# Reading a minibinder interface on the chaperone NapD, mutation by mutation

The target is NapD from Thalassotalea, a small chaperone that binds the signal peptide of the nitrate reductase NapA. The chain shown may be one domain of the protein.

Target sequence: MKATNSKQTNDGSTESTEYHVASFVAHITPQQTNAFSQEIEAQHGAQVHAVSNDGKVVFTIEAQHQKHIAFVVEQFRNFIGLYSLSPVYHQFLTEE

The site is mostly one face of a β-sheet. Greasy side chains (V21, V25, V58, V88, L93) sit among aromatic and polar ones (Y19, Y89, H49, S52, T60, Q91). Charges lie around them: K56 is basic, while D54, E62 and E95 are acidic.

The binder is an 88-residue helical minibinder.

Starting sequence: MSEVVKKIIEILANSKDEEDYKAVMNLLGEYAEENSDEAAKEAYRQIAEYAEENYGEDDEDVFIILASLKLQISIMIKIRRRRERRRR

Folding the sequences together gives this model.
Amino acid sequence: MKATNSKQTNDGSTESTEYHVASFVAHITPQQTNAFSQEIEAQHGAQVHAVSNDGKVVFTIEAQHQKHIAFVVEQFRNFIGLYSLSPVYHQFLTEE
Amino acid sequence: MSEVVKKIIEILANSKDEEDYKAVMNLLGEYAEENSDEAAKEAYRQIAEYAEENYGEDDEDVFIILASLKLQISIMIKIRRRRERRRR
């Protein structure tokens, strides 16, 4: 009977249990805002929403797992010309 | 005009430094947590209208603040809708 202790079965329910969305504001040298924005847009689940002339970029990352968001953020931490990268809002839900 | 909109407008009328940015985001975020999607959208609309009337289109700080507020409301509504579908 109890073989069916749920998780770890052949049921695909474990493959997508979370949905995360986080937003960020980066402050970067104005010369690099276009390059930064293009690199963000190249990341899976990432989207640029606003770019200011003084080097601020508002963007989001959507992912099924927080580690993907962290992975993307770490790739940009050392971007040339980046002054700061600040999270603005992060929310998730568990899809059950 | 709701109290949260008045508070945010008052902050925007002063300085727009990093502390003001965080205060504005927190105020609208708390309002949106406690109120309907329609109320949150209307609050944003009133703030944006104030900004159009009182700041030039080239005010970069105001531009970023408005974009951030709009995005935050959009995210909160999206998450709330997903949560509601799960509980039904």

Helix 4 of the binder, from about E60 to R86, supplied most of the starting interface. E60 and D61 sat near N53, D54 and K56; F63, I64 and L71 covered the middle of the sheet; I75, I79 and the arginines reached Y19, Y89, L93 and E95. Helix 2 added Y21 and M25, both against V88.

Both the structures and the judgments about binding come from computation; nothing here was tested in the laboratory. Each design below is compared with the template, meaning the best design up to that point.

## S74L

S74 lies on helix 4 of the binder and had no steady contact with the target. The mutation replaced a small polar side chain with a larger, greasy one. This design was predicted to impair binding, so the template kept S74. L74 did not reach the target either, so the contacts do not explain the result; the bulk may have disturbed the binder itself.

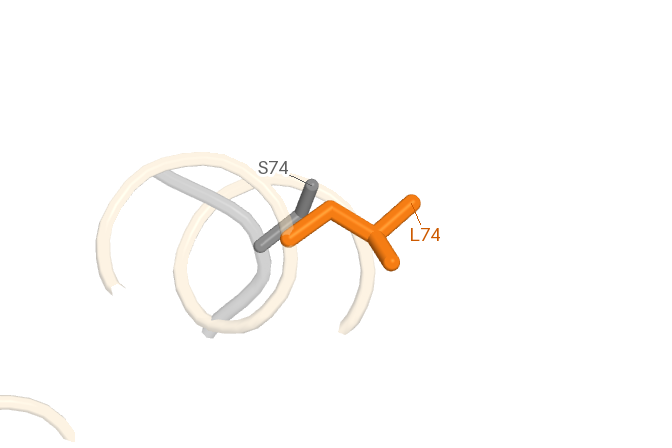
Close-up of S74L, with the old side chain gray, the new one orange and the target blue; no target residue is near enough to be drawn. These views use one predicted model apiece and draw its polar contacts as dashes; the description keeps to bonds found in a majority of the models.

## E60T, A67F, M76F and K78Q

This design changed four residues of helix 4. E60 touched S52, N53 and D54 and hydrogen-bonded to N53, including its backbone, despite sitting near the like charge of D54. A67 made only marginal contact with A50, M76 lay against Y89, and K78 paired with E62 and hydrogen-bonded to Y19. Together the mutations were predicted to impair binding severely, and none was kept. The model no longer placed the binder reliably, so no new contacts can be read. Losing the acid at 60 or adding two bulky aromatics may have contributed, but the design cannot separate them.

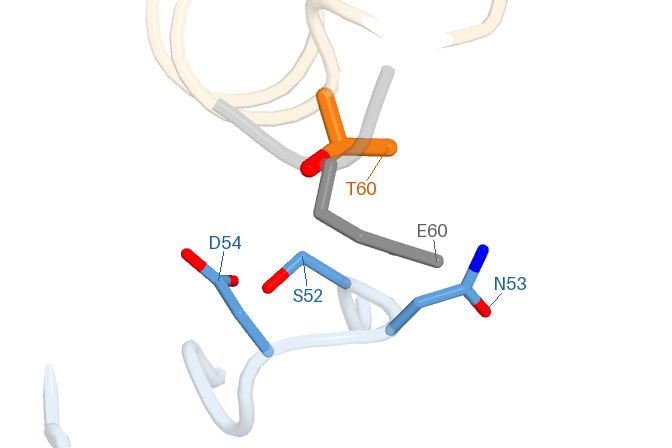
Close-up of E60T beside target residues S52, N53 and D54.

## D59P

D59 sits in the loop just before helix 4 and had no steady target contact. Its replacement by proline was predicted to impair binding by a large margin, and the template was unchanged. P59 touched nothing on the target, but its neighbors shifted: E60 lost its packing on S52 and a hydrogen bond to N53, while L71 gained contact with V58. Proline restricts the backbone, which may have upset the start of helix 4.

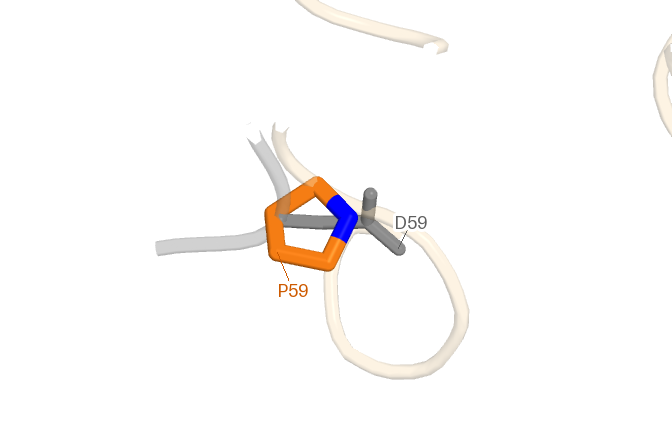
Close-up of D59P, where no target residue is near enough to be drawn.

## I79E

I79, toward the end of helix 4, packed on Y19, V21, Q91 and L93. The mutation put an acid in its place. The design was predicted to impair binding strongly, and I79 remained. E79 kept only the contact with L93; nearby, K78 lost its salt bridge with E62 and R83 its packing on L93. A charged side chain probably suits this largely greasy pocket poorly.

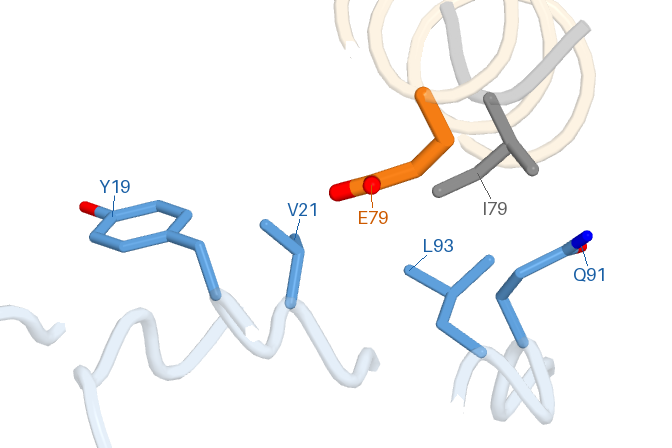
Close-up of I79E beside target residues Y19, V21, Q91 and L93.

## I79V

The same isoleucine, with the same four contacts, was next shortened to valine. Predicted binding was essentially unchanged, and the template still carried I79. V79 held on to Y19, Q91 and L93, losing only V21. Valine is smaller but still greasy, which may be why so little changed.

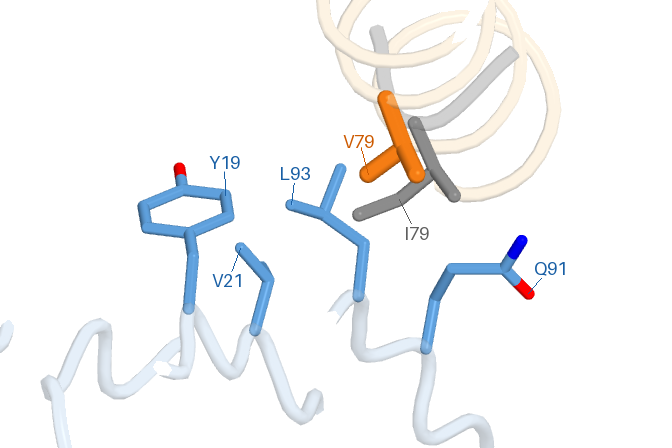
Close-up of I79V beside target residues Y19, V21, Q91 and L93.

## L71G

L71, midway along helix 4, packed on H49 and T60. Glycine removed its whole side chain. Binding was predicted to be greatly impaired, so L71 stayed. The binder could no longer be placed with confidence, and position 71 had no contacts that could be trusted. The likely reason is the loss of greasy bulk at the center of the interface.

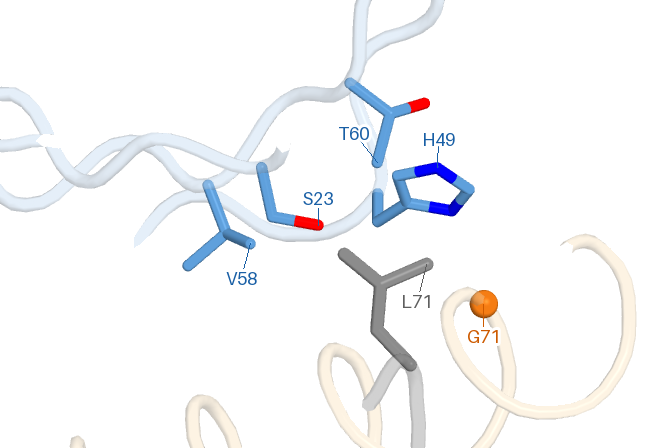
Close-up of L71G beside target residues S23, H49, V58 and T60.

## K78Q

K78 formed a salt bridge with the target's E62 and a hydrogen bond to Y19. Glutamine is polar but uncharged. The design was predicted to bind about as well as the template, which was left as it was. Q78 made only slight contact with Y19, while R86 exchanged its salt bridge with E95 for a hydrogen bond to the backbone of T94. The charge pair with E62 may therefore have added little overall.

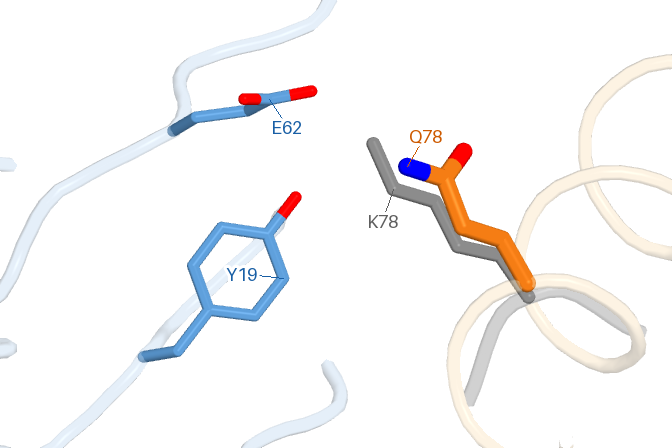
Close-up of K78Q beside target residues Y19 and E62.

## M76Q

M76 packed on the target's Y89. The mutation exchanged its greasy side chain for a polar one. This design was predicted to improve binding and became the new template, carrying Q76. Q76 hydrogen-bonded to Y89, although R83 lost its contact with L93 and R86 its salt bridge with E95. A polar partner for the tyrosine may have outweighed those losses.

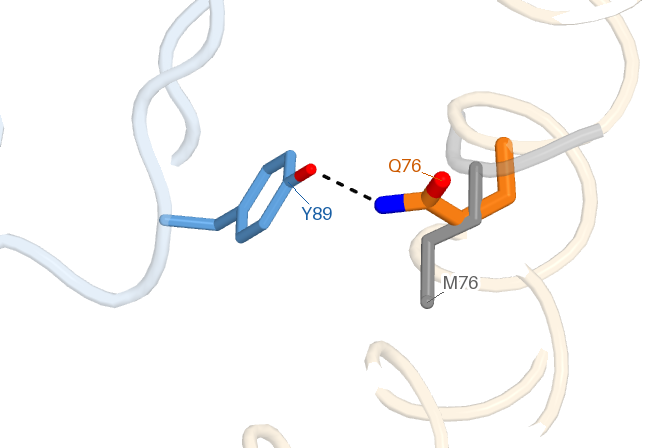
Close-up of M76Q beside target residue Y89.

## K78N

In the new template, K78 still had its salt bridge with E62. Asparagine is shorter and uncharged. No real difference in binding was predicted, and K78 was retained. N78 hydrogen-bonded to Y19 instead, which may have made up for the lost charge pair.

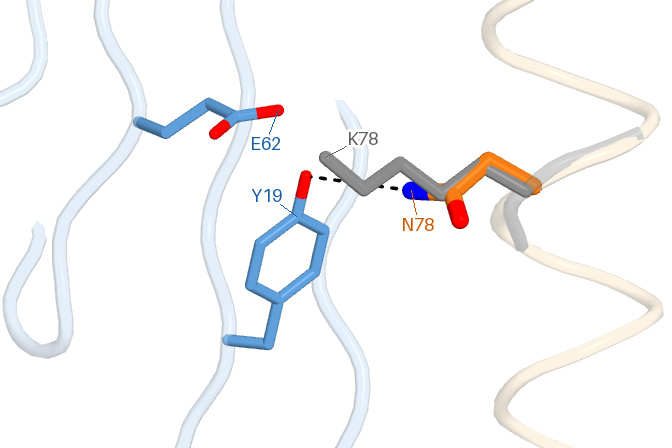
Close-up of K78N beside target residues Y19 and E62.

## E60D

E60, at the start of helix 4, packed on S52, N53 and D54 and hydrogen-bonded to N53, with D54's like charge close by. Aspartate kept the negative charge on a shorter side chain. The design was predicted to improve binding by a large margin, and D60 joined Q76 in the template. D60 still packed on S52 and D54 and hydrogen-bonded to the backbone of N53. On helix 2, E18 gained a hydrogen bond to S84 and packing on S86, and K22 reached V88. Contacts at position 60 alone do not explain so large a gain; a better fit of helix 2 may be part of it.

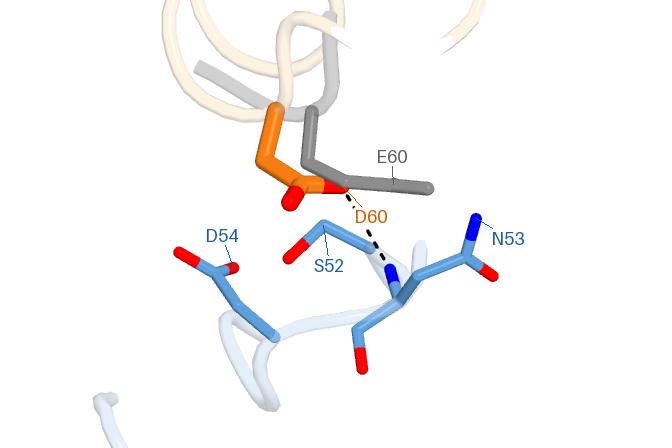
Close-up of E60D beside target residues S52, N53 and D54.

## Q72K

Q72 packed on Y89 from helix 4. Lysine made the position longer and positively charged. This design was predicted to impair binding severely, so Q72 stayed. K72 still packed on Y89, but E18 lost its contacts with S84 and S86. The local contact does not account for the drop; the added charge may have altered how the binder settled.

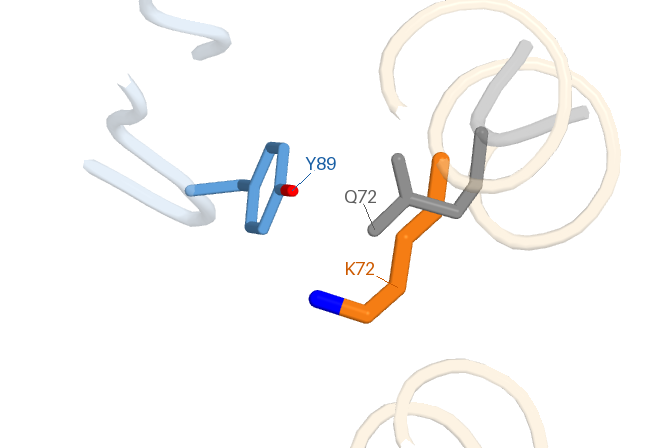
Close-up of Q72K beside target residue Y89.

## I79V on the current template

I79 now packed on Y19, Q91 and L93. Valine was tried here once more, this time alongside D60 and Q76. Binding was predicted to be strongly impaired, and the template kept isoleucine. V79 touched only Q91, and E18 again lost S84 and S86. The smaller side chain probably covered too little of the greasy surface here. In the earlier setting it had kept three of its four contacts, so the effect of this mutation depends on its surroundings.

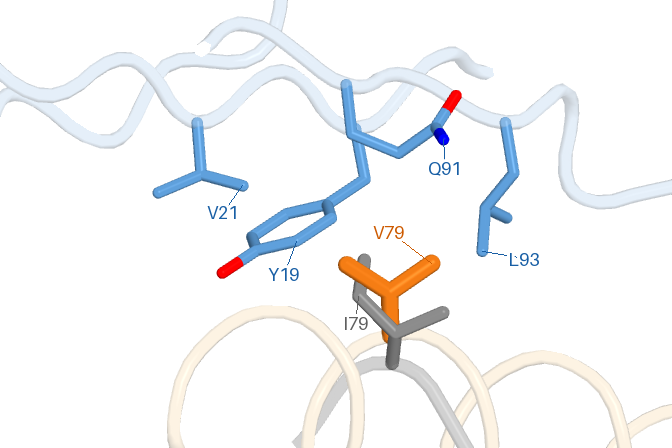
Close-up of I79V on the later template, beside target residues Y19, V21, Q91 and L93.

## S74L on the current template

S74 still had no steady contact with the target when leucine was introduced again. A large impairment of binding was predicted, and S74 was kept. L74 also touched nothing, while E18 lost S84 and S86. As before, the contacts at position 74 offer no direct reason; strain within the binder is one possibility.

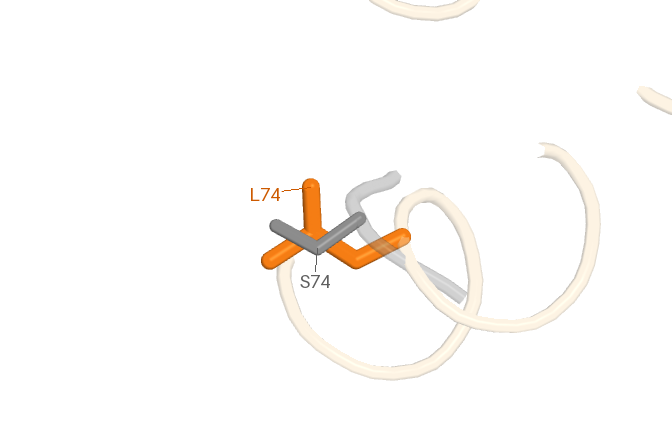
Close-up of S74L on the later template, with no target residue near enough to be drawn.

## D37I, S68L, R82N and R86L

D37, on helix 3, had no steady target contact. On helix 4, S68 only grazed V58, R82 packed on Y19 and formed a salt bridge with E95, and R86 packed on E95. The combined design was predicted to improve binding, and all four mutations entered the template. I37 remained without target contact. L68 packed on V25 and V58, N82 kept Y19 without the salt bridge, and L86 reached T17, E18, L93, T94 and E95. The added greasy contact from L68 and L86 is a plausible reason, though the four effects were not separated.

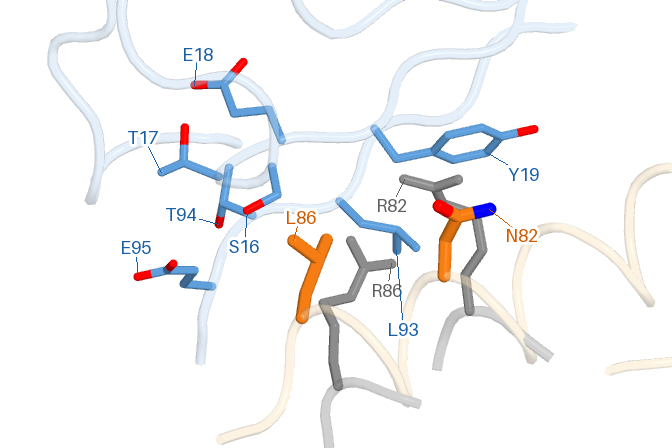
Close-up of R82N and R86L beside target residues S16, T17, E18, Y19, L93, T94 and E95.

## E18M, K22L, D61E and I75V

On helix 2, E18 hydrogen-bonded to S84 and S86, and K22 packed on V88. On helix 4, D61 formed a salt bridge with K56, and I75 packed on V21 and Y89. Changing all four was predicted to leave binding about the same, and none was carried forward. M18 kept only its packing on S86, L22 stayed on V88, E61 kept the salt bridge, and V75 kept both contacts. The broadly similar chemistry at 61 and 75 may explain part of this, but opposing effects could also have canceled.

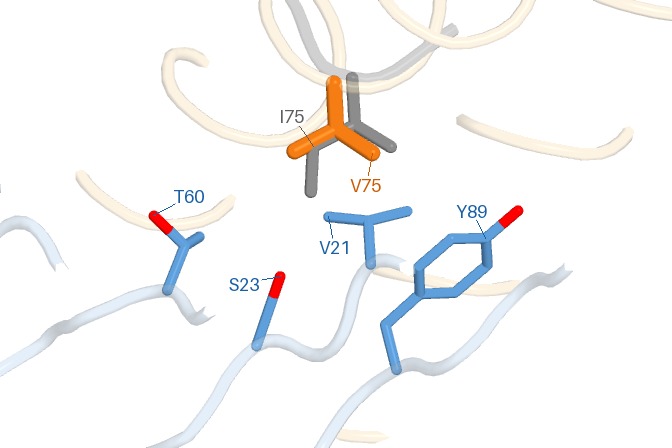
Close-up of I75V beside target residues V21, S23, T60 and Y89.

## E30D, E33D, I79M and N82Q

E30 and E33, on helix 2, had no steady target contact. I79 packed on Q91 and L93, and N82 on Y19. With all four changed, predicted binding barely moved, and the template stayed the same. D30 and D33 still touched nothing on the target. M79 packed on Y19, Q91, F92 and L93, and Q82 kept Y19, while R85 lost its hydrogen bond to the backbone of S16. Similar side-chain character at each position may explain the small effect.

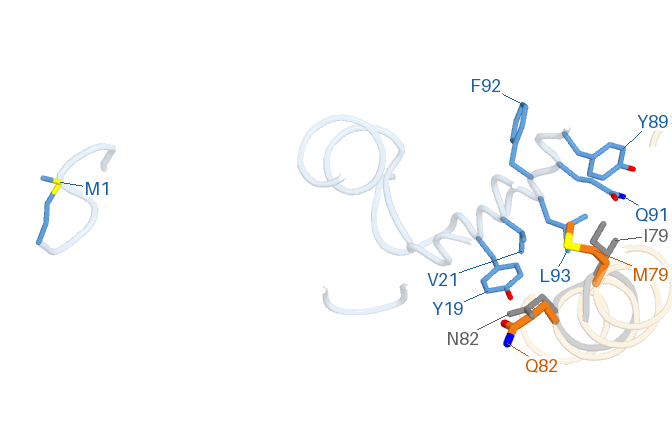
Close-up of I79M and N82Q beside target residues M1, Y19, V21, Y89, Q91, F92 and L93.

## I9V, E33A, Q72L and Q76G

I9 on helix 1 and E33 on helix 2 had no steady target contact. Q72 packed on Y89, and Q76 hydrogen-bonded to it. The four mutations together were predicted to impair binding, so all were left out. V9 and A33 made no contact, L72 still packed on Y89, and G76 did little more than graze Q91. Losing the polar side chain at 76 is a likely contributor, though not an isolated one.

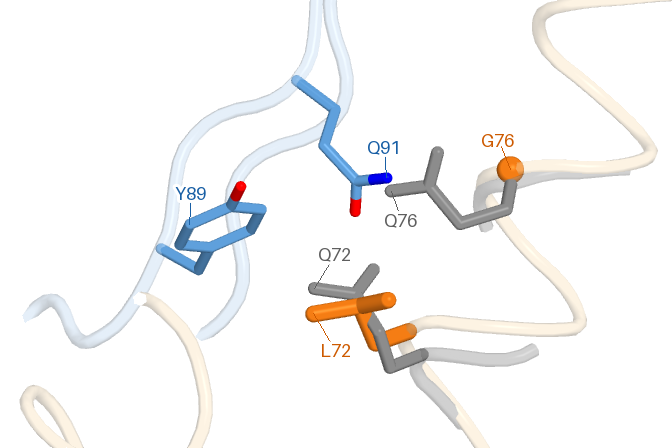
Close-up of Q72L and Q76G beside target residues Y89 and Q91.

## A23I, I64V, L71P and L86A

A23, on helix 2, had no steady target contact. On helix 4, I64 packed on S52, K56 and V58, L71 on H49 and T60, and L86 on T17, E18, L93, T94 and E95. This combination was predicted to impair binding, and the template did not change. I23 touched nothing, V64 packed on V25 and K56, P71 kept only H49, and A86 lost all steady contact. Less greasy coverage is the likely theme, but no single mutation can be blamed.

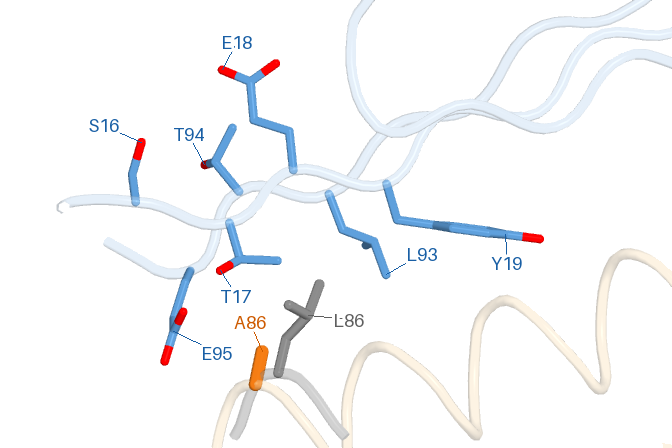
Close-up of L86A beside target residues S16, T17, E18, Y19, L93, T94 and E95.

## The best design

The best design overall carried M76Q, E60D, D37I, S68L, R82N and R86L. It was predicted to bind far better than the starting design.

Final sequence: MSEVVKKIIEILANSKDEEDYKAVMNLLGEYAEENSIEAAKEAYRQIAEYAEENYGEDDDDVFIILALLKLQISIQIKIRRNRERLRR

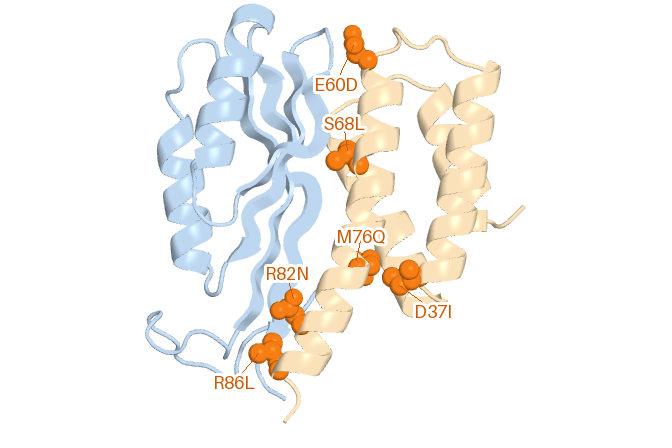
The whole final complex, with the target pale blue, the binder pale orange and the side chains that differ from the start shown as orange spheres.

## What this target wants from a binder

The predictions favor a long helix laid across the sheet, with greasy side chains over its center. Leucine at binder position 71, against H49 and T60, looks important: glycine was strongly unfavorable alone, and proline appeared in a group that did worse. Position 79, near Q91 and L93, favors a greasy residue. Glutamate did badly, valine's effect depended on the template, and methionine was tolerated within a group. Leucines at 68 and 86 add greasy contact, but their separate value is unproven.

Polar chemistry matters at particular spots. Glutamine at 76 can hydrogen-bond to Y89 and was favored over methionine. Aspartate at 60, near S52 and N53, was strongly favored over glutamate, although its contacts do not fully explain why. At 72, glutamine was preferred to lysine, while leucine was never tested alone. At 78, lysine's salt bridge with E62 seemed replaceable, since glutamine and asparagine did about as well when tried alone on earlier templates.

The predictions also advise care where the binder does not touch the target. Proline at 59 and leucine at 74 were both unfavorable without making any contact. Helix 2's contacts with S84 and S86 vanished in several weaker designs, yet losing the hydrogen bonds in the group with E18M made little difference, so they are better read as a sign of fit than as a proven source of affinity.